# Reshaping an antibody interface against a helix-turn-helix protein

The target is a helix-turn-helix protein from Nitratireductor basaltis, possibly a single domain of it: MKLKQYLETTGTSQATLADALRISQAAISRYVRGERFPDRNMILKIQRATKGKVKPRDWFEEEGEAA

The starting binder is an antibody Fv: VH: QVQLVQSGAEVKKPGSSVKVSCKASGGISKYLIISWVRQAPGQGLEWMGWILIKYGTANYAQKFQGRVIITADESSNTAYMELNSLKSEDTAVYYCAKDYLILNDGEYGYVTLVLDIWGQGTMVTVSS VL: DIVLTQTPLSLPVSLGDQASISCRSSQSFVDSDRIHSFHWYLQKPGQSPKLLIYKVSNRASGVPDRFSGSGSGTDFTLKISRVEAEDLGVYFCSQSEYLSTITFGAGTKLELK

Backbone model:
Amino acid sequence: MKLKQYLETTGTSQATLADALRISQAAISRYVRGERFPDRNMILKIQRATKGKVKPRDWFEEEGEAA
Amino acid sequence: QVQLVQSGAEVKKPGSSVKVSCKASGGISKYLIISWVRQAPGQGLEWMGWILIKYGTANYAQKFQGRVIITADESSNTAYMELNSLKSEDTAVYYCAKDYLILNDGEYGYVTLVLDIWGQGTMVTVSS
Amino acid sequence: DIVLTQTPLSLPVSLGDQASISCRSSQSFVDSDRIHSFHWYLQKPGQSPKLLIYKVSNRASGVPDRFSGSGSGTDFTLKISRVEAEDLGVYFCSQSEYLSTITFGAGTKLELK
Repeated sequence: MKLKQYLETTGTSQATLADALRISQAAISRYVRGERFPDRNMILKIQRATKGKVKPRDWFEEEGEAA
Repeated sequence: QVQLVQSGAEVKKPGSSVKVSCKASGGISKYLIISWVRQAPGQGLEWMGWILIKYGTANYAQKFQGRVIITADESSNTAYMELNSLKSEDTAVYYCAKDYLILNDGEYGYVTLVLDIWGQGTMVTVSS
Repeated sequence: DIVLTQTPLSLPVSLGDQASISCRSSQSFVDSDRIHSFHWYLQKPGQSPKLLIYKVSNRASGVPDRFSGSGSGTDFTLKISRVEAEDLGVYFCSQSEYLSTITFGAGTKLELK
């Protein structure tokens, strides 16, 4: 599920997730608003911290078929 | 259709740097990802890294970490690859390629990157 | 690190022959996500590489049906049912790890006898 949806459905605060990831709450807010895109390592950390609910694919949208 | 046009061939001395450009045009998607791949004369393909143009988020092959800098200009849909501290072994054709994103339905929700459209290549020759 | 081993490195053929190219991954895949990450590229003489097969067996747009891909685990195969002159060149297998690395095999040169 998308990160925003995860926080809403689980009742997890941005501060709680930020503390678990050892990053600022402002950084989590930017990820939620789509103002920042996490690198590979952060995507994996978020997946682990959300117990697999926010997956790497949840940061992207589907494209058309390969050319 | 997306097309990728690269900057022209370059001749460099050992110890210098090179910056190759790759301009995307045509039907560009929201998540434009450009990879850089090199091919030394008579050799195979070697992936160097990719960049998500919109955000400037880049990921590098371990071999090139610390020597390559991949950047982007979103307004012109252009990616750049800069390789520092050049050696004769860096003589190669440098390709840019557009990544096509495949969202896997597997347990981990991984994303597969496939290089579906390639630039014409840029020859970089490093010689004293 | 994943190593892809292609065999043969050179494959001399006559036009109309069936051709088969093998690629072995150094790492066995244990989940469905990684099985979908195996691809084939063709580089014709003097040209950039182009996508041929993606996700093991899917032909890219415009690729004739005489090309087929198969495989599982560590072993993957590209077959050409009847080689034509336009098929000559170097074939690379590739494995992409999600969001991170793309690995290529050393290539197989398909050439006339």

Binder residues carry a VH or VL label, and unlabelled residues belong to the target. Numbering runs sequentially along each chain, not by an antibody scheme. All structures and binding effects here are computed, not measured.

In the starting model, CDR-H1 and CDR-H2 gather around Phe37 in a target loop. CDR-H3 follows the stretch from Lys55 to Glu65, while CDR-L3 meets the helical residues Arg40, Ile43 and Leu44. Each trial makes one or more swaps in the parent, meaning the best design so far.

## CDR-L3 and CDR-H3 around Phe60

Trial 1 makes the swap VL L99F, at a leucine that rests against Ile43 and Phe60. Predicted recognition of the target is essentially unchanged, and the parent stays. The phenylalanine keeps Phe60 but loses Ile43, so the extra bulk seems to buy nothing.

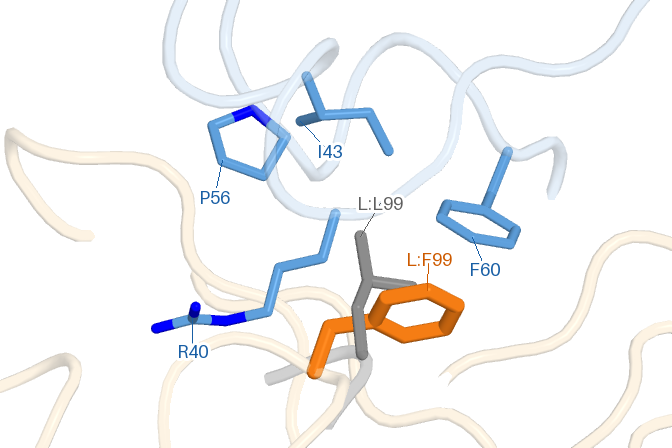
VL L99F, with the old side chain in gray, the new one in orange, and target Arg40, Ile43, Pro56 and Phe60 in blue. These views use one predicted model apiece and draw its polar contacts as dashes; the text goes by what most predictions agree on, which may be fewer bonds.

Trial 2 pairs VH L101H with VL Y98F. VH Leu101 touches Phe60 and Glu63, and VL Tyr98 lies against Leu44. The variant is predicted to be better able to bind the target, and it becomes the parent.

VH His101 keeps both contacts and adds a hydrogen bond to the Glu61 backbone, which a leucine side chain cannot make. VL Phe98, lacking the hydroxyl, settles among nonpolar Ile43, Pro56 and Phe60 and forms a backbone hydrogen bond with Arg40. Meanwhile, VH Thr57 lets go of Phe37 and Asp39, and VL Ser100 loses its hydrogen bond to Arg40. Either swap, or both, could explain the gain.

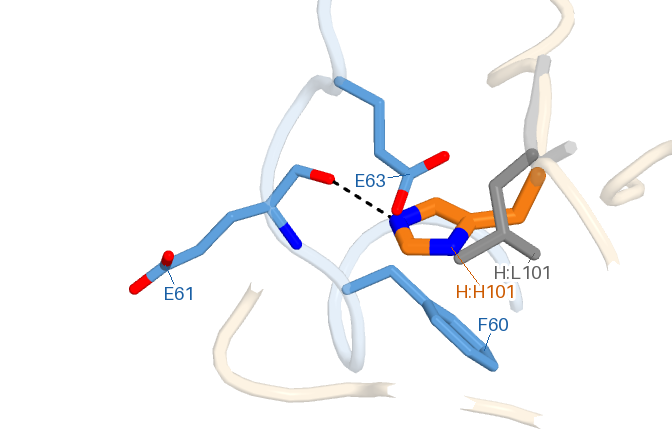
VH L101H beside target Phe60, Glu61 and Glu63.

Trial 3 tries VL S100N, where the serine now only grazes Arg40. Computed affinity holds steady, and the swap is not kept. Asparagine makes equally faint contact. Elsewhere, VH Thr57 regains its contacts while VH Tyr110 and VL Phe98 leave Pro56, shifts that may offset one another.

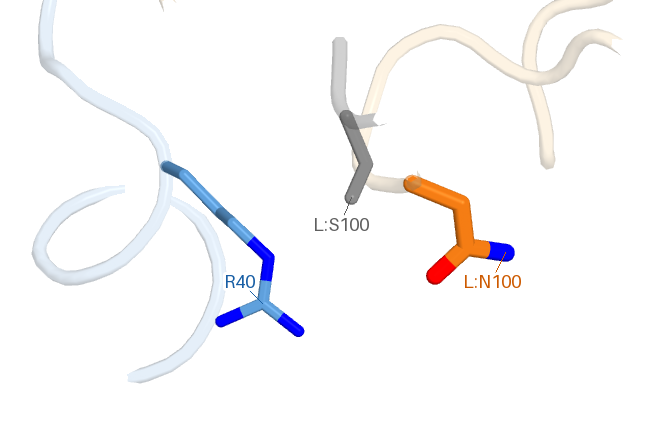
VL S100N near target Arg40, with the parent laid onto the variant's pose.

Trial 4 introduces VH G109Q at a glycine whose backbone hydrogen-bonds to that of Arg57. This one is dropped, with far worse predicted binding. The bond survives and the glutamine reaches Lys55, but neighbouring VH Tyr108 loses its backbone hydrogen bond with Gln47. The loop may depend on glycine's small size or flexibility.

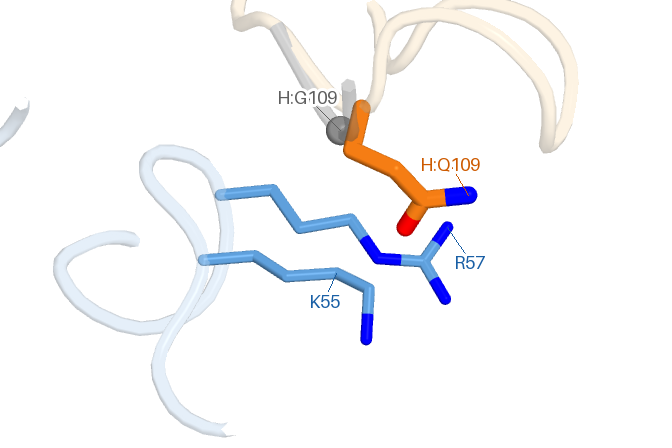
VH G109Q with target Lys55 and Arg57.

## The Ile43, Pro56 and Phe60 patch

Trial 5 combines VH D99Y and VL F98L. VH Asp99 scarcely reaches Glu63, whereas VL Phe98 covers Ile43, Pro56 and Phe60. The modelled binder holds the target about as firmly, so the parent stays.

VL Leu98 retains Phe60 and the backbone bond with Arg40 but gives up Ile43 and Pro56. VH Val111 picks up Pro56, and VL Glu97 forms a salt bridge with Arg40. These gains may compensate for the smaller side chain, though the two swaps cannot be judged separately.

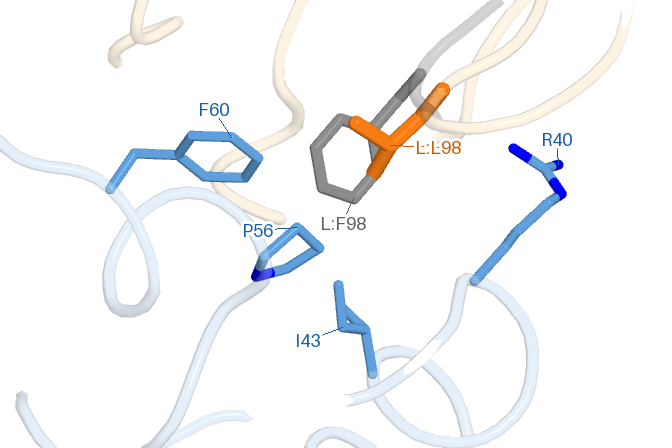
VL F98L among target Arg40, Ile43, Pro56 and Phe60.

Trial 6 changes the same ring on the same patch, with VL F98N alone. Predicted recognition is far poorer. The model finds no dependable pose, so new contacts cannot be read. A small polar amide is probably a poor partner for this nonpolar surface.

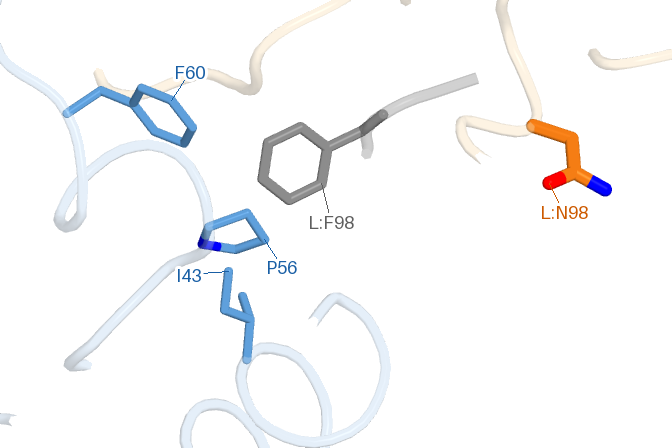
VL F98N laid onto the parent's pose, with target Ile43, Pro56 and Phe60.

Trial 7 joins VH G106F, at a glycine that brushes Lys55, with VL F98W at the ring covering the patch. The pair is expected to leave the binder much less able to bind.

VH Phe106 finds no lasting contact. VL Trp98 spreads over Arg40, Ile43, Leu44 and Pro56 but loses Phe60 and the backbone bond, and VH Tyr110 comes off Pro56. Tryptophan may be too large, or CDR-H3 may need this glycine.

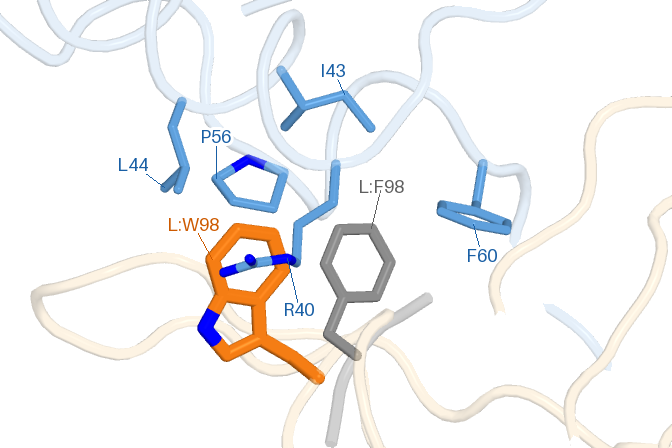
VL F98W against target Arg40, Ile43, Leu44, Pro56 and Phe60.

## CDR-H3 beside Arg57

Trial 8 makes VH L103N, replacing a leucine that lies against Arg57 and Glu62. Predicted affinity goes down sharply, and no reliable pose emerges. Even charged residues have nonpolar stems, and leucine plausibly covers these better than asparagine can.

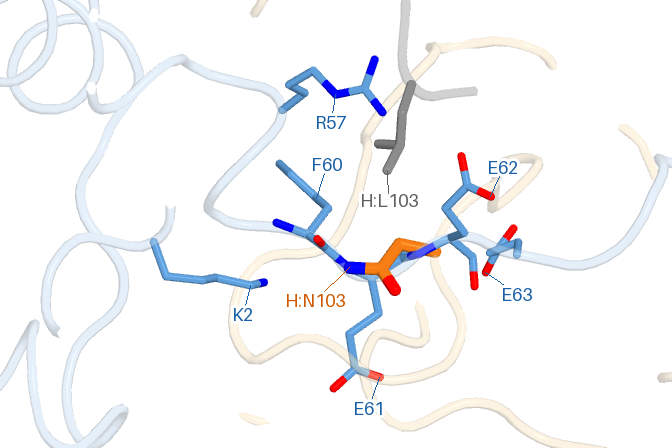
VH L103N laid onto the parent's pose, with target Lys2, Arg57 and Phe60 through Glu63.

Trial 9 couples VH L52V with VH L103F. The first leucine touches Phe37, and the second Arg57 and Glu62. The variant is discarded, as it is computed to bind far worse.

VH Phe103 adds Phe60 and Glu61 to its contacts, but adjacent VH Asn104 loses its backbone hydrogen bond with Arg57. The shorter VH Val52 no longer holds Phe37. Either loss might outweigh the ring's broader packing.

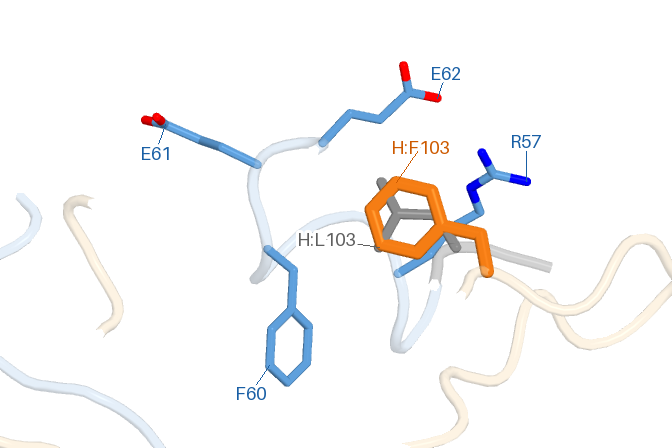
VH L103F with target Arg57, Phe60, Glu61 and Glu62.

## VH across Phe37 and the Lys55 to Glu62 stretch

Trial 10 tests VH Y31L, at a CDR-H1 tyrosine touching Phe37, Phe60 and Glu61. The binder is predicted to hold the target more firmly, and this variant becomes the parent.

Leucine keeps both phenylalanines and gives up Glu61, while VL Glu97 comes into contact with Arg40. A compact nonpolar side chain may fit the two rings more comfortably, although the contacts alone do not settle the reason.

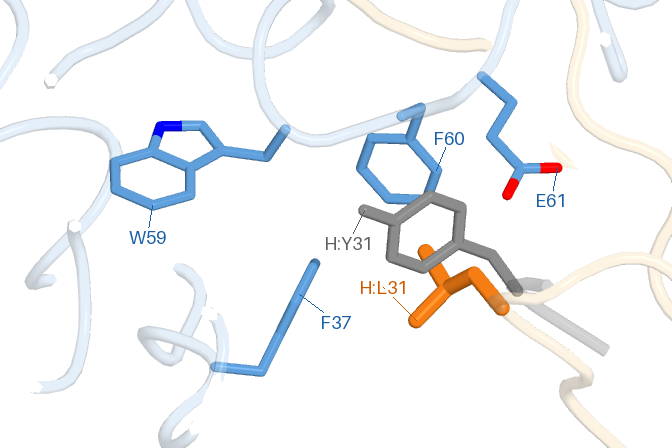
VH Y31L beside target Phe37, Trp59, Phe60 and Glu61.

Trial 11 brings in VH E107P, where the glutamate has a backbone hydrogen bond with Lys55. Modelled recognition is intact but no better, and the parent stays. Proline preserves the bond, suggesting that the backbone matters more here than the charge.

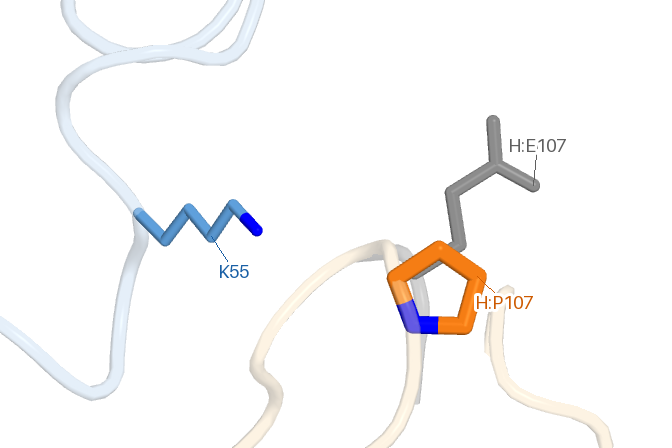
VH E107P next to target Lys55.

Trial 12 makes VH T57V, at a threonine with no stable target contact in this parent. The swap is predicted to leave the binder less able to bind. Valine only skims Phe37, which explains little. Among several distant shifts, VH Tyr110 loses Leu44 and VL Glu97 loses its packing against Arg40, so the cost may be indirect.

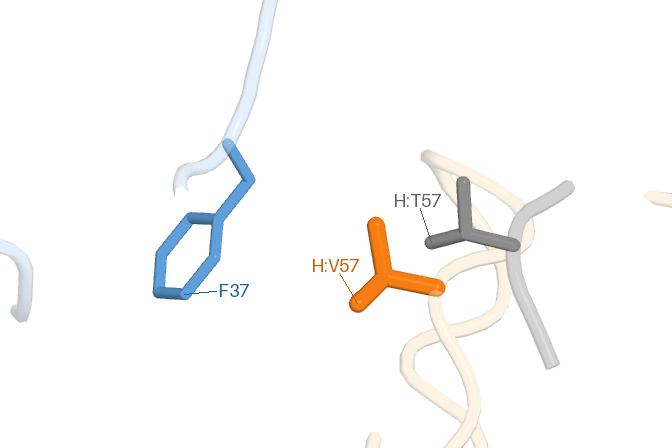
VH T57V near target Phe37.

Trial 13 returns to the leucine against Arg57 and Glu62, with VH L103E. Computed affinity falls steeply.

The glutamate makes a backbone hydrogen bond with Arg57 but no salt bridge, and the leucine's packing is gone. VH Asn104 loses its own bond with Arg57, and VH His101 leaves Phe60. As with asparagine, lost nonpolar cover is a likely cause, perhaps worsened by repulsion from the target's nearby glutamates.

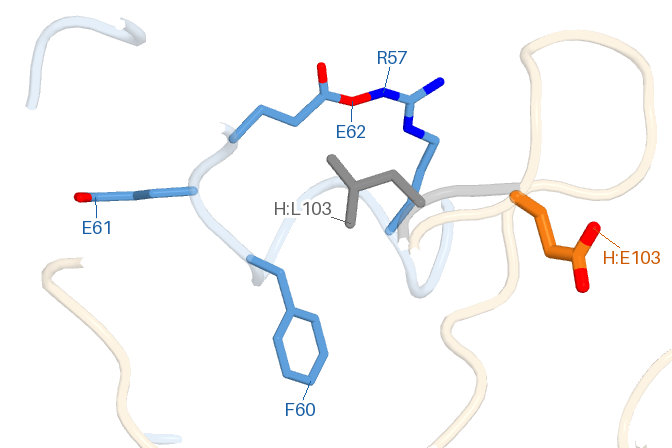
VH L103E among target Arg57, Phe60, Glu61 and Glu62.

## CDR-H2 on the Gly34 to Phe37 loop

Trial 14 tries VH Y55N. The tyrosine lies along Gly34, Glu35, Arg36 and Phe37 and hydrogen-bonds to the Gly34 backbone. This swap is dropped, with worse predicted binding. Asparagine bonds to the Phe37 backbone instead, which apparently cannot replace the ring's broad contact.

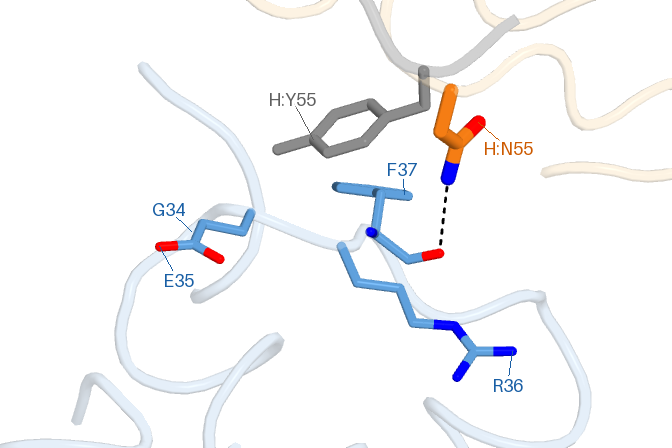
VH Y55N along target Gly34, Glu35, Arg36 and Phe37.

Trial 15 combines VH Y55F, at that same tyrosine, with VL S100T, at the serine grazing Arg40. The modelled binder holds the target less firmly.

VH Phe55 still covers Glu35 through Phe37 but loses Gly34 and its hydrogen bond. VL Thr100 leans on Arg40, while VL Phe98 loses its backbone bond there. Together with trial 14, this suggests that the tyrosine hydroxyl is useful, though the VL swap may share the blame.

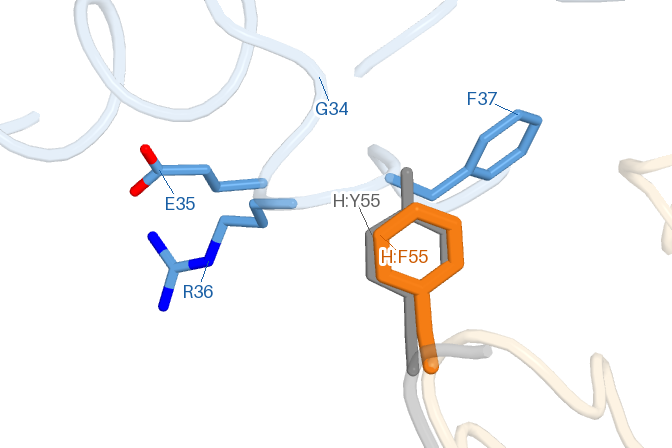
VH Y55F with target Gly34, Glu35, Arg36 and Phe37.

## The helical face from Arg40 to Gln47

Trial 16 makes VH Y110H, at a tyrosine spanning Leu44 and Pro56. Predicted recognition is poorer. Histidine makes only glancing contact with Pro56 and Arg57, and is probably too small and polar to bridge the two nonpolar residues.

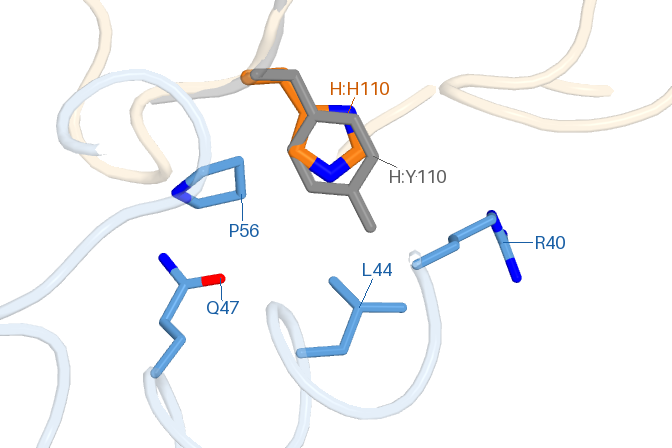
VH Y110H near target Arg40, Leu44, Gln47 and Pro56.

Trial 17 pairs VH V111R with VL S100F. The valine sits against Arg57 and Phe60, and the serine just reaches Arg40. The variant is expected to be far less able to bind.

The binder adopts a different pose, with VL Phe100 against Arg40 and Ile43 and VH Arg111 hardly meeting Phe60. A long, positive side chain beside Arg57 could be disruptive, but so could the new ring.

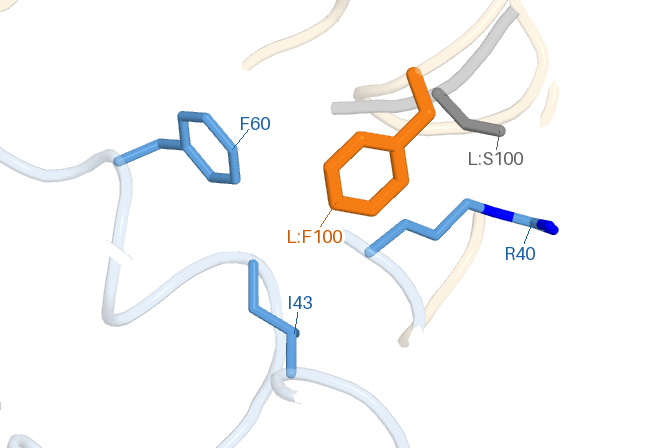
VL S100F with target Arg40, Ile43 and Phe60, the parent laid onto the variant's pose.

## The whole interface

The best design is the parent from trial 10, carrying VH Y31L, VH L101H and VL Y98F: VH: QVQLVQSGAEVKKPGSSVKVSCKASGGISKLLIISWVRQAPGQGLEWMGWILIKYGTANYAQKFQGRVIITADESSNTAYMELNSLKSEDTAVYYCAKDYHILNDGEYGYVTLVLDIWGQGTMVTVSS VL: DIVLTQTPLSLPVSLGDQASISCRSSQSFVDSDRIHSFHWYLQKPGQSPKLLIYKVSNRASGVPDRFSGSGSGTDFTLKISRVEAEDLGVYFCSQSEFLSTITFGAGTKLELK

Its predicted binding is far better than that of the start, and its interface is modelled with moderate confidence.

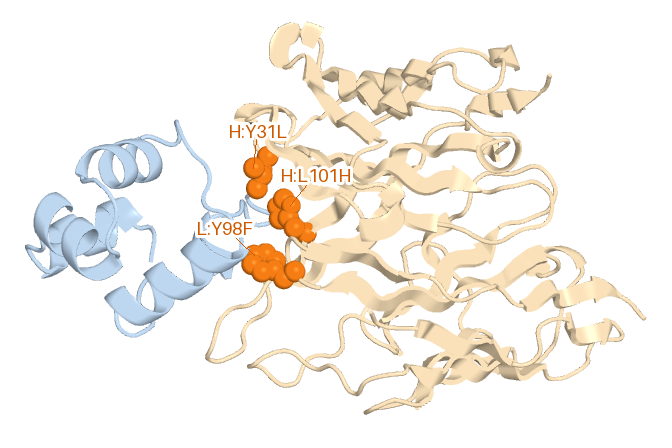
The final complex, with the target in pale blue, the binder in pale orange and the side chains changed from the start as orange spheres.

The predictions favor nonpolar side chains of moderate size around the target's phenylalanines: VH Leu31 and VH Leu52 at Phe37, and VH Leu31, VH Val111, VL Phe98 and VL Leu99 at Phe60. VH His101, which improved the prediction jointly with VL Phe98, combines packing with a hydrogen bond to the Glu61 backbone. Leucine is preferred at VH 103 despite its charged neighbours, and tyrosine at VH 55 and VH 110. CDR-H3 also supplies backbone bonds with Gln47, Lys55 and Arg57, plus a salt bridge from VH Asp105 to Arg57 that no trial tests.

The predictions argue against polar replacements at VL 98 and VH 103, smaller residues in place of those two tyrosines, and glutamine in place of VH Gly109. Larger aromatic rings bring no predicted gain wherever they are tried, although most arrive alongside a second swap. What the models favor is a close nonpolar fit that leaves the backbone hydrogen bonds in place.